Designing an antibody Fv against a bacterial DUF1330 domain-containing protein

The target, a DUF1330 domain-containing protein: MSDPTMYLIVNSTMIPGKMEQMQNYASQVTPLLLKGGGEMIARYGVVEQMNGEGGPKAIAVMKFPSGQAIKEALSTDEFKALSVLRDEAFSRVDQMICSAL

The starting heavy (HC) and light (LC) chains, each numbered sequentially: VH: EVKLEESGGGLVQPGGSMKLSCAASGFPFSAFAMDWVRQSPEKGLEWVAEIKSKSRNYAIHYAESVKGRFTVSRDDSKSSVYLQMNSLRAEDTGIYYCSGHVFLYWGQGTLVTVSA VL: QVVLTQSPGIMSASPGEKVTITCSASSSVRNMYWFQQKPGTSPKLWIYSDLNRGSGVPARFRGSGSGTSYSLTISRMEAEDAATYYCQQYTSNKYTFGGGTKLEIK

The predicted pose of the binder on its target:
């Protein structure tokens, strides 16, 4: 019995002025997650936060064959090695394993 | 700056052996899988082999065309990956590239010519 | 193993033309990657899903497709786009490339 399909949802906020660093990180991490079984479903830029505070500036949604596949992809040495690059580009990155309701 | 530098190519007779090296710098080499890709006018780009990182137990995979004849290895202390090629055939002729990080990083290639 | 068949093998396009290069897979693949290569240089990862372009890749390039049928589209051909393009996939710990499409400027 395989685990159910799950979604990696990434909410992020780029550091102002760090567009080049953000693009560099995204170009490195995205192929790695795709190799790990991910399928890019959607990418959104937040145009305006209508309510609340502290929401993300960008949202990415990736489909994976299981929650375990997501956990494995985020725990690889390759993924961890990109954390310095991520921290140069983003003030906040939230990574969530989600199910379809 | 990421740099991959292949070496060891040259002219070799069919049935011969050759070892290619690739020296890497500018990224955390030991954390990444490394690949060999070759290119010829007849076949274009052809993936040859991959060796995974230590966290993936250095798992190795080969293209069927080279399985049993080629051996990929790595030395993390030297930030280097190697390709031992045995029982070489004319169809193995091509430019051999070292590549890393899901093909984001490429070397300049080293030419291997297998000819009588 | 998954065989990728690219079409056409060679084509020419005038500046401003829309260009479409296709890649057909022998079985369903999850993602299609595209590489650009100019003579005397190493390949470059160009497109790694229809939602993602590589670093520095112009917005006129777009990947699309799913399952066994994928394409790379250039909305408006420019002289600098003349190159050979390869599709590639990863399944069961192995990569395979398409045979390549050489794109020339008229």
């Amino acid at each position: 019995m395989s685990d159910p399909t799950m979604y990696l949802i990434v909410n992020s906020t780029m550091i102002p002025g760090k567009m080049e660093q953000m693009q560099n990180y995204a170009s490195q991490v995205t192929p790695l997650l795709l190799k790990g079984g991910g399928e890019m479903i959607a990418r959104y830029g937040v145009v305006e936060q209508m309510n609340g505070e502290g929401g993300p500036k960008a949202i990415a949604v990736m489909k994976f064959p299981s929650g375990q596949a997501i956990k494995e992809a985020l725990s690889t040495d390759e993924f961890k090695a990109l954390s310095v690059l991520r921290d140069e580009a983003f003030s906040r990155v939230d990574q969530m394993i989600c199910s379809a309701l | 700056e990421v740099k991959l530098e292949e070496s060891g190519g040259g002219l070799v007779q069919p049935g011969g052996s050759m070892k290619l090296s690739c020296a890497a710098s500018g990224f955390p080499f030991s954390a990444f899988a490394m690949d060999w890709v070759r290119q010829s006018p007849e076949k274009g780009l052809e993936w040859v082999a991959e060796i995974k990182s230590k966290s993936r137990n250095y798992a190795i995979h080969y293209a069927e065309s080279v399985k049993g004849r080629f051996t990929v290895s790595r030395d993390d202390s030297k930030s280097s990956v190697y390709l031992q090629m045995n029982s070489l055939r004319a169809e193995d002729t091509g430019i051999y590239y070292c590549s890393g990080h899901v093909f984001l990083y490429w070397g300049q290639g080293t030419l291997v010519t297998v000819s009588a | 193993q998954v065989v990728l068949t690219q079409s056409p093998g060679i084509m020419s396009a005038s500046p401003g033309e829309k260009v479409t290069i296709t890649c057909s897979a022998s079985s369903s693949v999850r993602n299609m990657y595209w590489f650009q290569q100019k003579p005397g240089t190493s390949p470059k990862l160009w497109i790694y899903s229809d939602l993602n372009r590589g670093s520095g890749v112009p917005a006129r390039f777009r990947g699309s497709g799913s399952g066994t049928s994928y394409s790379l589209t250039i909305s408006r051909m420019e002289a600098e786009d003349a190159a050979t393009y390869y599709c590639q996939q990863y399944t069961s710990n192995k990569y395979t490339f398409g045979g390549g499409t050489k794109l020339e400027i008229k």

All structures and binding outcomes here are predictions, and none comes from measurement.

Design 1. With the starting Fv as the baseline, what does HC Ser30Ala + HC Ala33Glu + LC Tyr90Leu do? HC Ser30 has no lasting target contact, HC Ala33 grazes target Lys35 and Glu78, and LC Tyr90 packs against that lysine. Result: Predicted affinity decreases. HC Glu33 forms a salt bridge with target Lys35, but lies near the like-charged Glu78, while HC Lys52 comes close to Lys35. HC Ala30 and LC Leu90 make no steady contact. Charge repulsion may offset the new bridge.

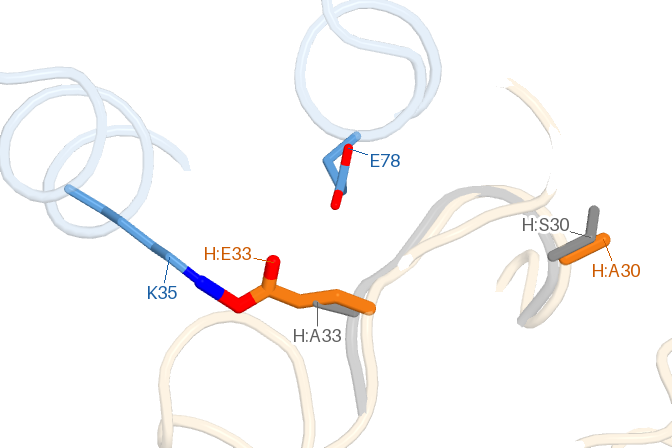
HC Ala33Glu and HC Ser30Ala near target Lys35 and Glu78, with old side chains gray, new ones orange and target residues blue. The close-ups each come from a single predicted structure, whose polar contacts are dashed; the text goes by what most predictions agree on, which may be fewer bonds.

Design 2. How does LC Leu51Phe + LC Tyr90Leu fare? LC Leu51, in CDR-L2, lies against target strand residues Met40, Ile41 and Ala42, and its backbone hydrogen-bonds to Arg43. LC Tyr90 touches target Lys35. Result: The pair is predicted to be severely damaging, and no reliable pose emerges. A rigid ring may be too bulky against the strand, though neither substitution is tested alone.

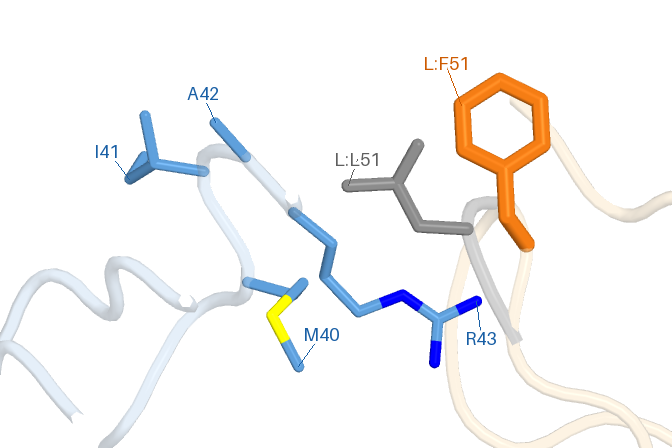
LC Leu51Phe with target Met40, Ile41, Ala42 and Arg43.

Design 3. What follows from HC Tyr105Phe + LC Asn31Pro? HC Tyr105 hydrogen-bonds to target Gln28, while LC Asn31 contacts target Leu34 and hydrogen-bonds to the Gly38 backbone. Result: This design scores below the baseline. HC Phe105 rests on target Gln28 but has no hydroxyl to bond with it, and LC Pro31 only brushes target Leu34. The lost hydrogen bonds are a plausible cause.

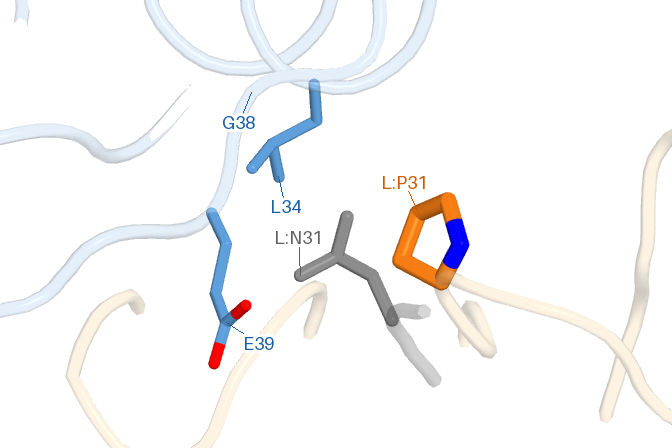
LC Asn31Pro with target Leu34, Gly38 and Glu39.

Design 4. What about LC Leu51Phe + LC Asn52Phe + LC Tyr90Leu? LC Leu51 and Tyr90 contact the target's strand and Lys35 respectively, and LC Asn52 just reaches target Thr30, Met40 and Arg43. Result: Predicted affinity decreases sharply, with no dependable pose. The other two substitutions already did this in design 2, so little can be inferred about LC Phe52.

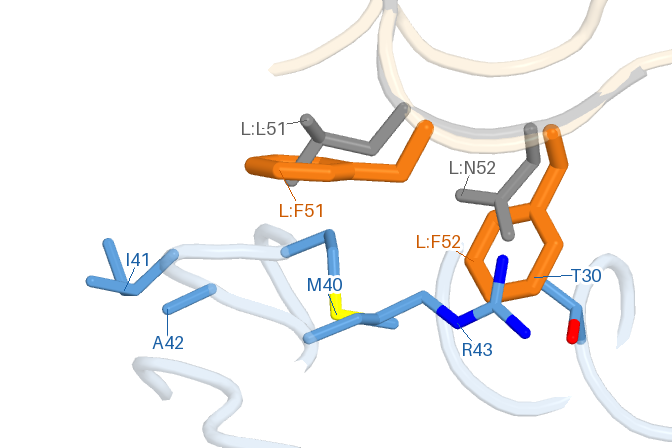
LC Leu51Phe and LC Asn52Phe with target Thr30, Met40, Ile41, Ala42 and Arg43.

Design 5. How does the complex respond to HC Leu104Gly + LC Asn31Leu? HC Leu104, in CDR-H3, leans on target Gln28, and LC Asn31 meets target Leu34 and Gly38. Result: The pair is predicted to destabilize the complex greatly, leaving its geometry uncertain. Glycine removes a packing side chain and can loosen a loop, while leucine lacks asparagine's hydrogen-bonding amide. Either could be responsible.

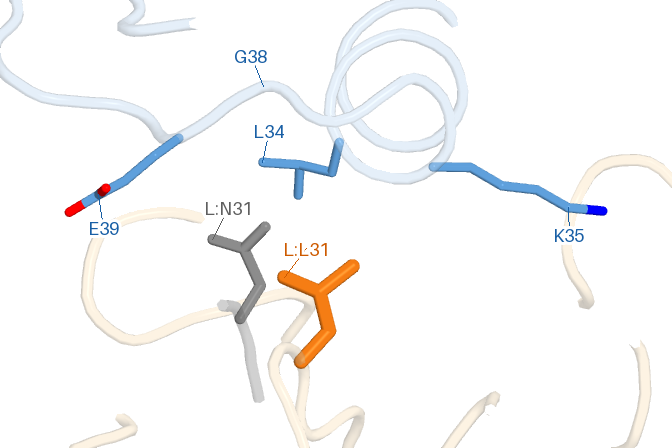
LC Asn31Leu with target Leu34, Lys35, Gly38 and Glu39.

Design 6. What happens with LC Asn52Phe + LC Asn93Ser? LC Asn52 skims target Thr30, Met40 and Arg43, and LC Asn93, in CDR-L3, has no steady contact. Result: Predicted affinity increases, and this becomes the baseline. LC Phe52 packs against target Ala26, Ser27, Thr30 and Arg43, apparently covering a patch between helix and strand that asparagine left open. LC Ser93 stays off the target, so the ring is the likelier contributor.

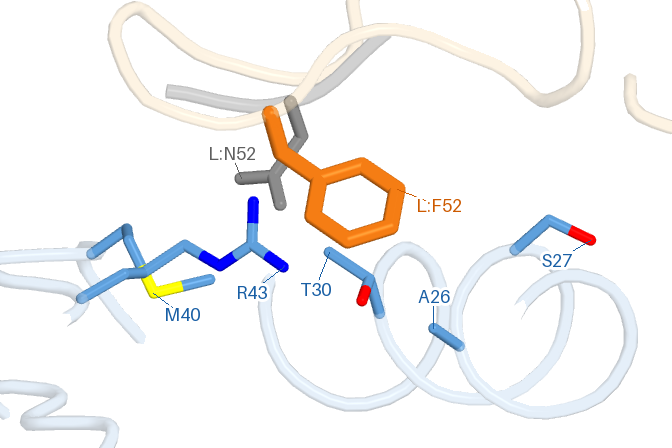
LC Asn52Phe with target Ala26, Ser27, Thr30, Met40 and Arg43.

Design 7. Where does HC Ala33Glu + HC Lys52Gln lead? HC Ala33, in CDR-H1, lightly touches target Lys35 and Glu78, and HC Lys52, in CDR-H2, grazes the same lysine. Result: The pair is predicted to stabilize the complex and is carried forward. HC Glu33 packs against target Lys35 and forms a salt bridge with it, while HC Gln52 remains marginal. Unlike in design 1, the glutamate comes with the removal of a nearby positive charge, which may let the bridge pay off.

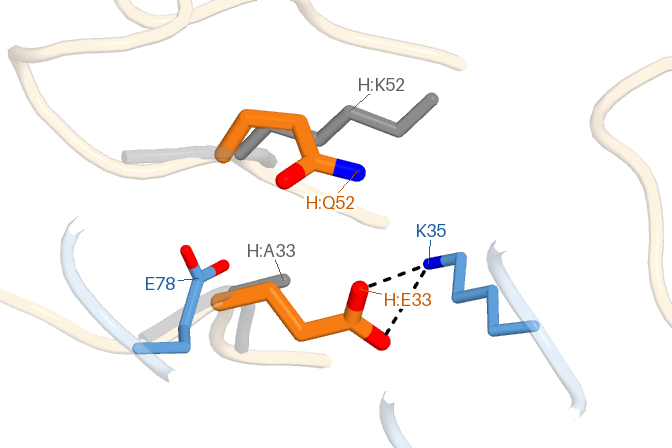
HC Ala33Glu and HC Lys52Gln with target Lys35 and Glu78.

Design 8. What is the effect of LC Met32Ile + LC Tyr90Leu + LC Lys94Pro? Of the old residues, only LC Tyr90 steadily touches the target, at Lys35. Result: The design scores above the baseline and replaces it. None of the new side chains holds a target contact. Elsewhere, HC Phe32 gains packing with target Leu32 and LC Asn31 with target Leu34, while LC Tyr95 trades its hydrogen bond to target Lys35 for packing. The benefit may come indirectly from loop shape, and LC Tyr90 appears dispensable in this setting.

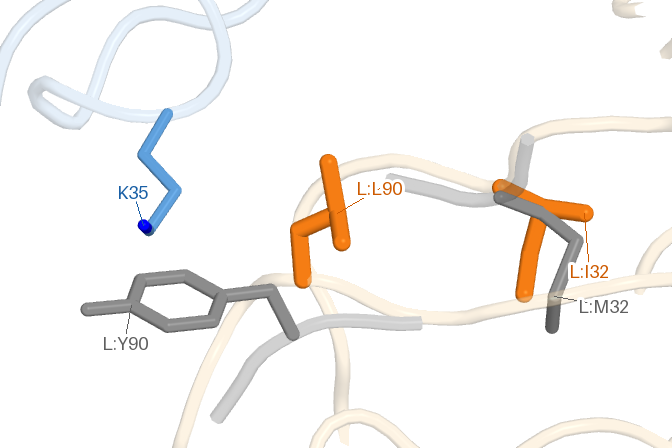
LC Tyr90Leu and LC Met32Ile with target Lys35.

Design 9. How does HC Phe32Leu + LC Tyr95Trp compare? HC Phe32 sits against target Leu32, Glu78 and Ala81, and LC Tyr95 against target Lys35. Result: Predicted affinity decreases. HC Leu32 keeps only target Glu78, while LC Trp95 still meets target Lys35. Reduced packing or a poor fit of the larger tryptophan could each contribute.

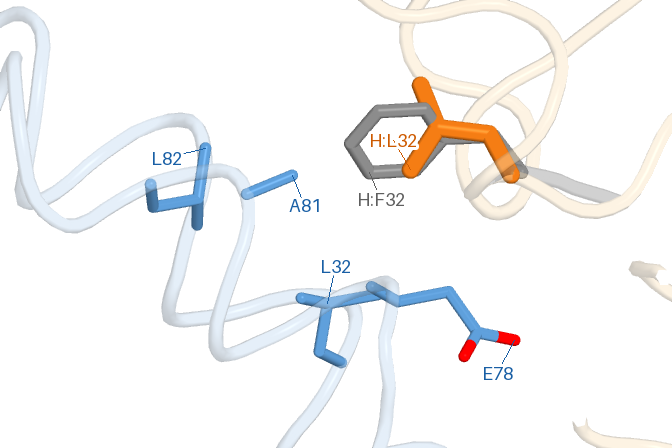
HC Phe32Leu with target Leu32, Glu78, Ala81 and Leu82.

Design 10. What comes of HC Phe32Leu + HC Leu104Phe + LC Arg30Asn? HC Phe32 contacts target Leu32, Glu78 and Ala81, and HC Leu104 contacts target Gln28. LC Arg30 hydrogen-bonds to the target backbone at Leu34, Lys35 and Gly37, where a helix ends. Result: The design scores far below the baseline, and its pose cannot be trusted. Asparagine may be too short to replace arginine, or phenylalanine may crowd CDR-H3, but the causes cannot be separated.

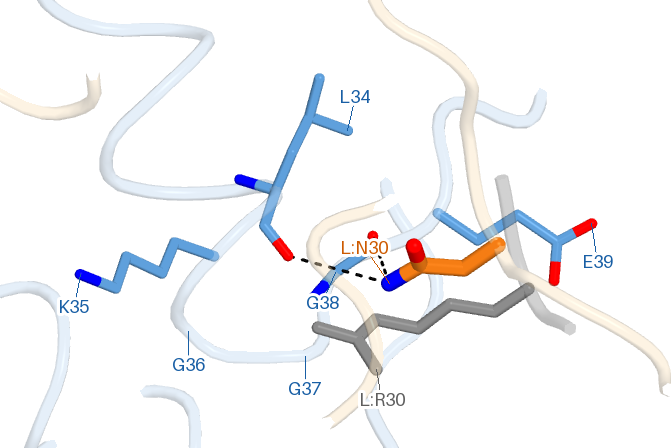
LC Arg30Asn with the target stretch from Leu34 to Glu39.

Design 11. What does HC Ser55Thr + HC Arg56Met bring? In CDR-H2, Ser55 touches target Asp77 and Arg56 forms a salt bridge with target Glu78. Result: A large decrease in affinity is predicted. HC Thr55 adds a hydrogen bond to target Asp77, but HC Met56 makes no lasting contact and HC Phe32 leaves target Leu32. Losing the bridge may contribute, though the contacts do not explain so large a drop.

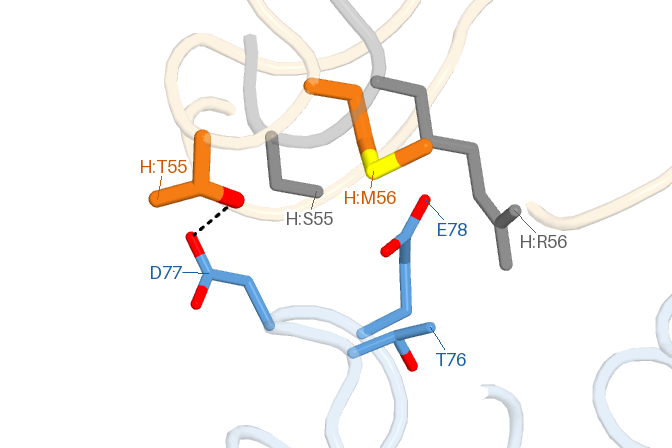
HC Ser55Thr and HC Arg56Met with target Thr76, Asp77 and Glu78.

Design 12. And HC Ala31Tyr + HC Arg56Ala + LC Arg30Ser? HC Ala31 touches target Asp77, HC Arg56 pairs with target Glu78, and LC Arg30 bonds to the target's helix end. Result: The combination is predicted to be damaging. HC Tyr31 extends its packing to target Ala81, but the salt bridge disappears and LC Ser30 only skims target Gly37, Gly38 and Glu39. The added packing probably cannot offset the lost polar contacts.

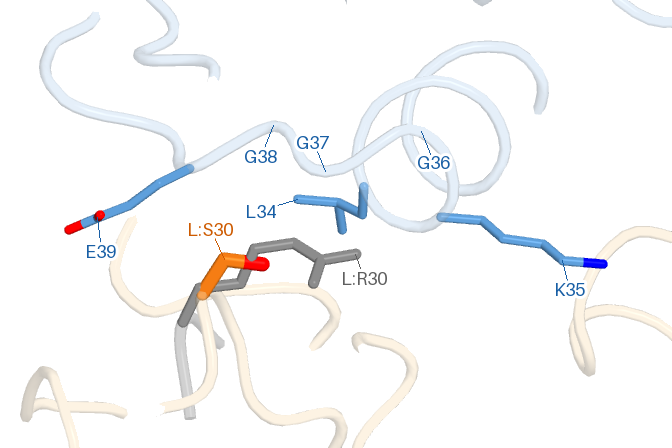
LC Arg30Ser with the target stretch from Leu34 to Glu39.

Design 13. How does HC Tyr105Phe + LC Tyr48Leu turn out? HC Tyr105 hydrogen-bonds to target Gln28. LC Tyr48, a framework residue, bonds to the target's Ser27 backbone and packs against Ser27, Thr30 and Pro31. Result: It scores below the baseline. HC Phe105 hardly reaches target Gln28, LC Leu48 shifts to target Pro31 and Leu34, and HC Arg56 loses its salt bridge. The tyrosine hydroxyls may help position the Fv on this helix.

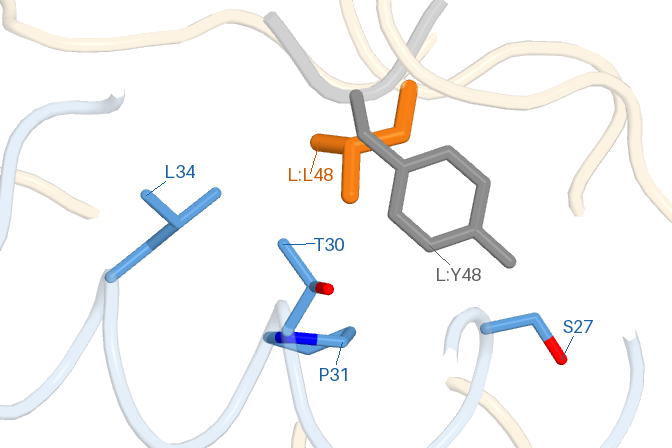
LC Tyr48Leu with target Ser27, Thr30, Pro31 and Leu34.

Design 14. What changes with HC Ser55Lys + HC Arg56Ile? The old residues meet target Asp77 and Glu78 respectively. Result: The pair is predicted to destabilize the complex. HC Lys55 forms a salt bridge with target Asp77 and bonds to the Ser75 backbone, but approaches the target's positive Lys80. HC Ile56 has no steady contact. Repulsion and the lost Glu78 bridge may outweigh the gains.

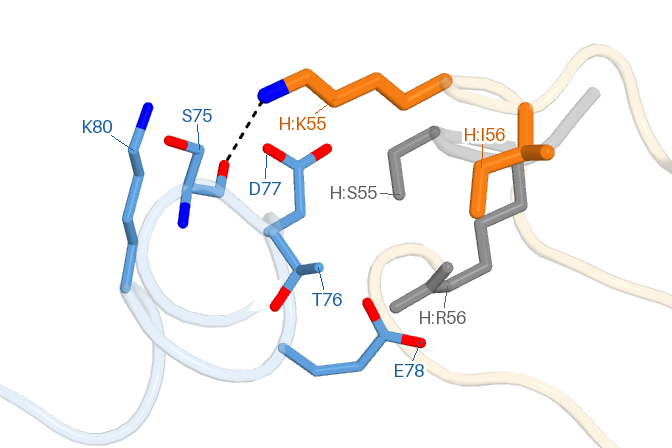
HC Ser55Lys and HC Arg56Ile with target Ser75, Thr76, Asp77, Glu78 and Lys80.

Design 15. What is the outcome of HC Glu33Asp + LC Phe52Trp? HC Glu33 packs and pairs with target Lys35, while LC Phe52 now covers target Ala26, Ser27, Thr30, Met40 and Arg43. Result: Predicted affinity decreases steeply. HC Asp33 keeps the salt bridge but loses the packing and sits near the target's negative Glu78. LC Trp52 loses target Ser27 and Met40. Side-chain size seems to matter even when the chemistry is similar.

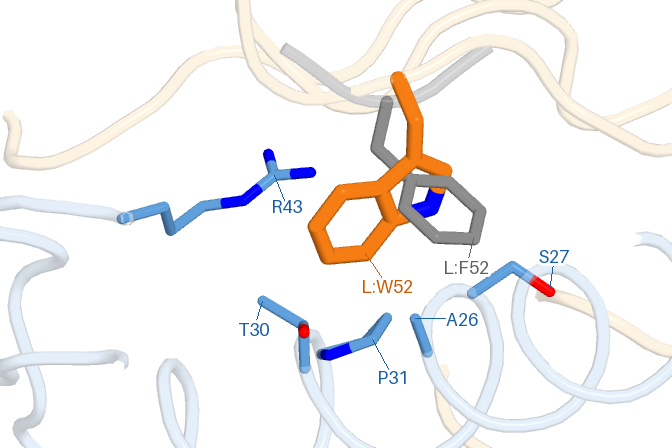
LC Phe52Trp with target Ala26, Ser27, Thr30, Pro31 and Arg43, the old binder laid onto the new pose.

Design 16. How does HC Phe32Asp + HC Arg56Ala perform? HC Phe32 packs against target Leu32, Glu78 and Ala81, and HC Arg56 forms a salt bridge with that glutamate. Result: The pair is predicted to be tolerated, scoring about level with the baseline, which stays. Packing and bridge both vanish, and HC Asp32 lies near the like-charged target Glu78, while HC Pro28 picks up target Ala81. The contacts do not explain this outcome, which suggests neither old residue is essential.

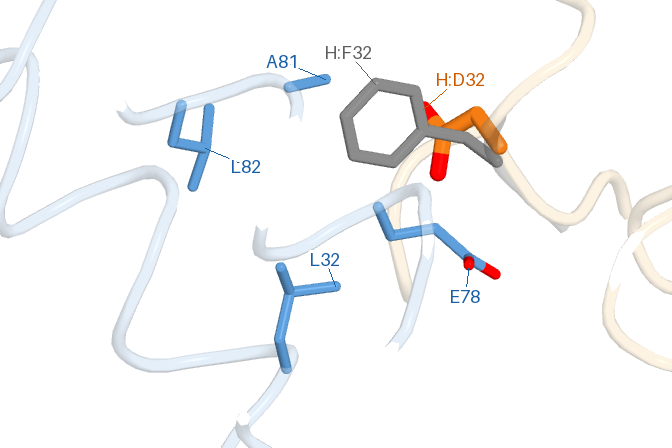
HC Phe32Asp with target Leu32, Glu78, Ala81 and Leu82.

Design 17. What does HC Glu50Arg + LC Tyr48Leu do? HC Glu50 forms a salt bridge with target Lys35, and LC Tyr48 contacts target Ser27, Thr30 and Pro31. Result: The pair is predicted to be highly damaging, with no credible pose. The drop exceeds that of design 13, which shares LC Tyr48Leu, so placing a positive charge beside target Lys35 is a likely cause.

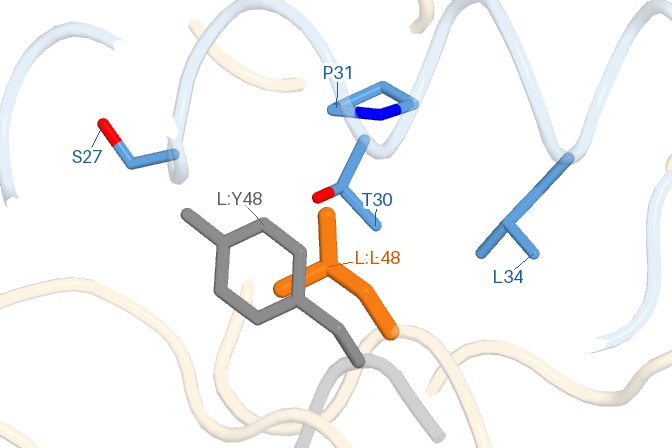
LC Tyr48Leu with target Ser27, Thr30, Pro31 and Leu34.

Design 8 is the best overall, with a confidently modelled interface and predicted affinity far above the start. It carries HC Ala33Glu + HC Lys52Gln + LC Met32Ile + LC Asn52Phe + LC Tyr90Leu + LC Asn93Ser + LC Lys94Pro.

Its sequence: VH: EVKLEESGGGLVQPGGSMKLSCAASGFPFSAFEMDWVRQSPEKGLEWVAEIQSKSRNYAIHYAESVKGRFTVSRDDSKSSVYLQMNSLRAEDTGIYYCSGHVFLYWGQGTLVTVSA VL: QVVLTQSPGIMSASPGEKVTITCSASSSVRNIYWFQQKPGTSPKLWIYSDLFRGSGVPARFRGSGSGTSYSLTISRMEAEDAATYYCQQLTSSPYTFGGGTKLEIK

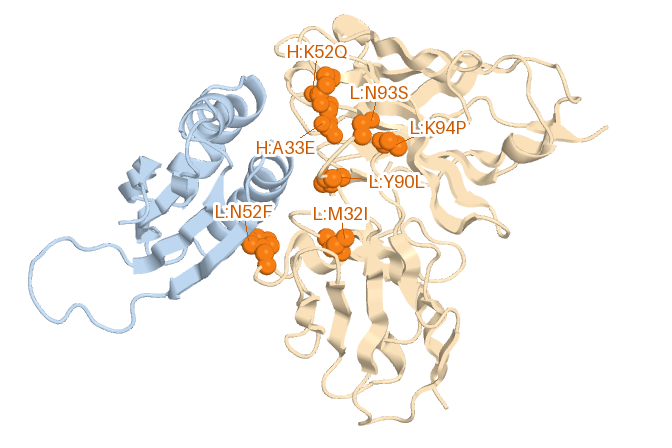
The final complex, with the target pale blue, the binder pale orange and side chains that differ from the start as orange spheres.

What does this target want from a binder? Substitutions always came in groups, so each preference is an inference. Around target Lys35, the predictions favor glutamates at HC 33 and HC 50, with a neutral residue at HC 52. Between the target's helix and strand, they favor phenylalanine at LC 52 beside leucine at LC 51. Along that helix, they favor hydrogen-bonding tyrosines at LC 48 and HC 105, leucine at HC 104, and arginine and asparagine at LC 30 and LC 31 near its end. HC His101 and Val102 also contact the helix but were never varied. Near target Glu78, HC Phe32 and Arg56 are reasonable to keep, though the evidence is mixed.

The predictions argue against positive charge facing target Lys35, a shorter acid at HC 33, bulkier side chains at LC 51 and LC 52, and giving up the side chains that hydrogen-bond to the target's helix.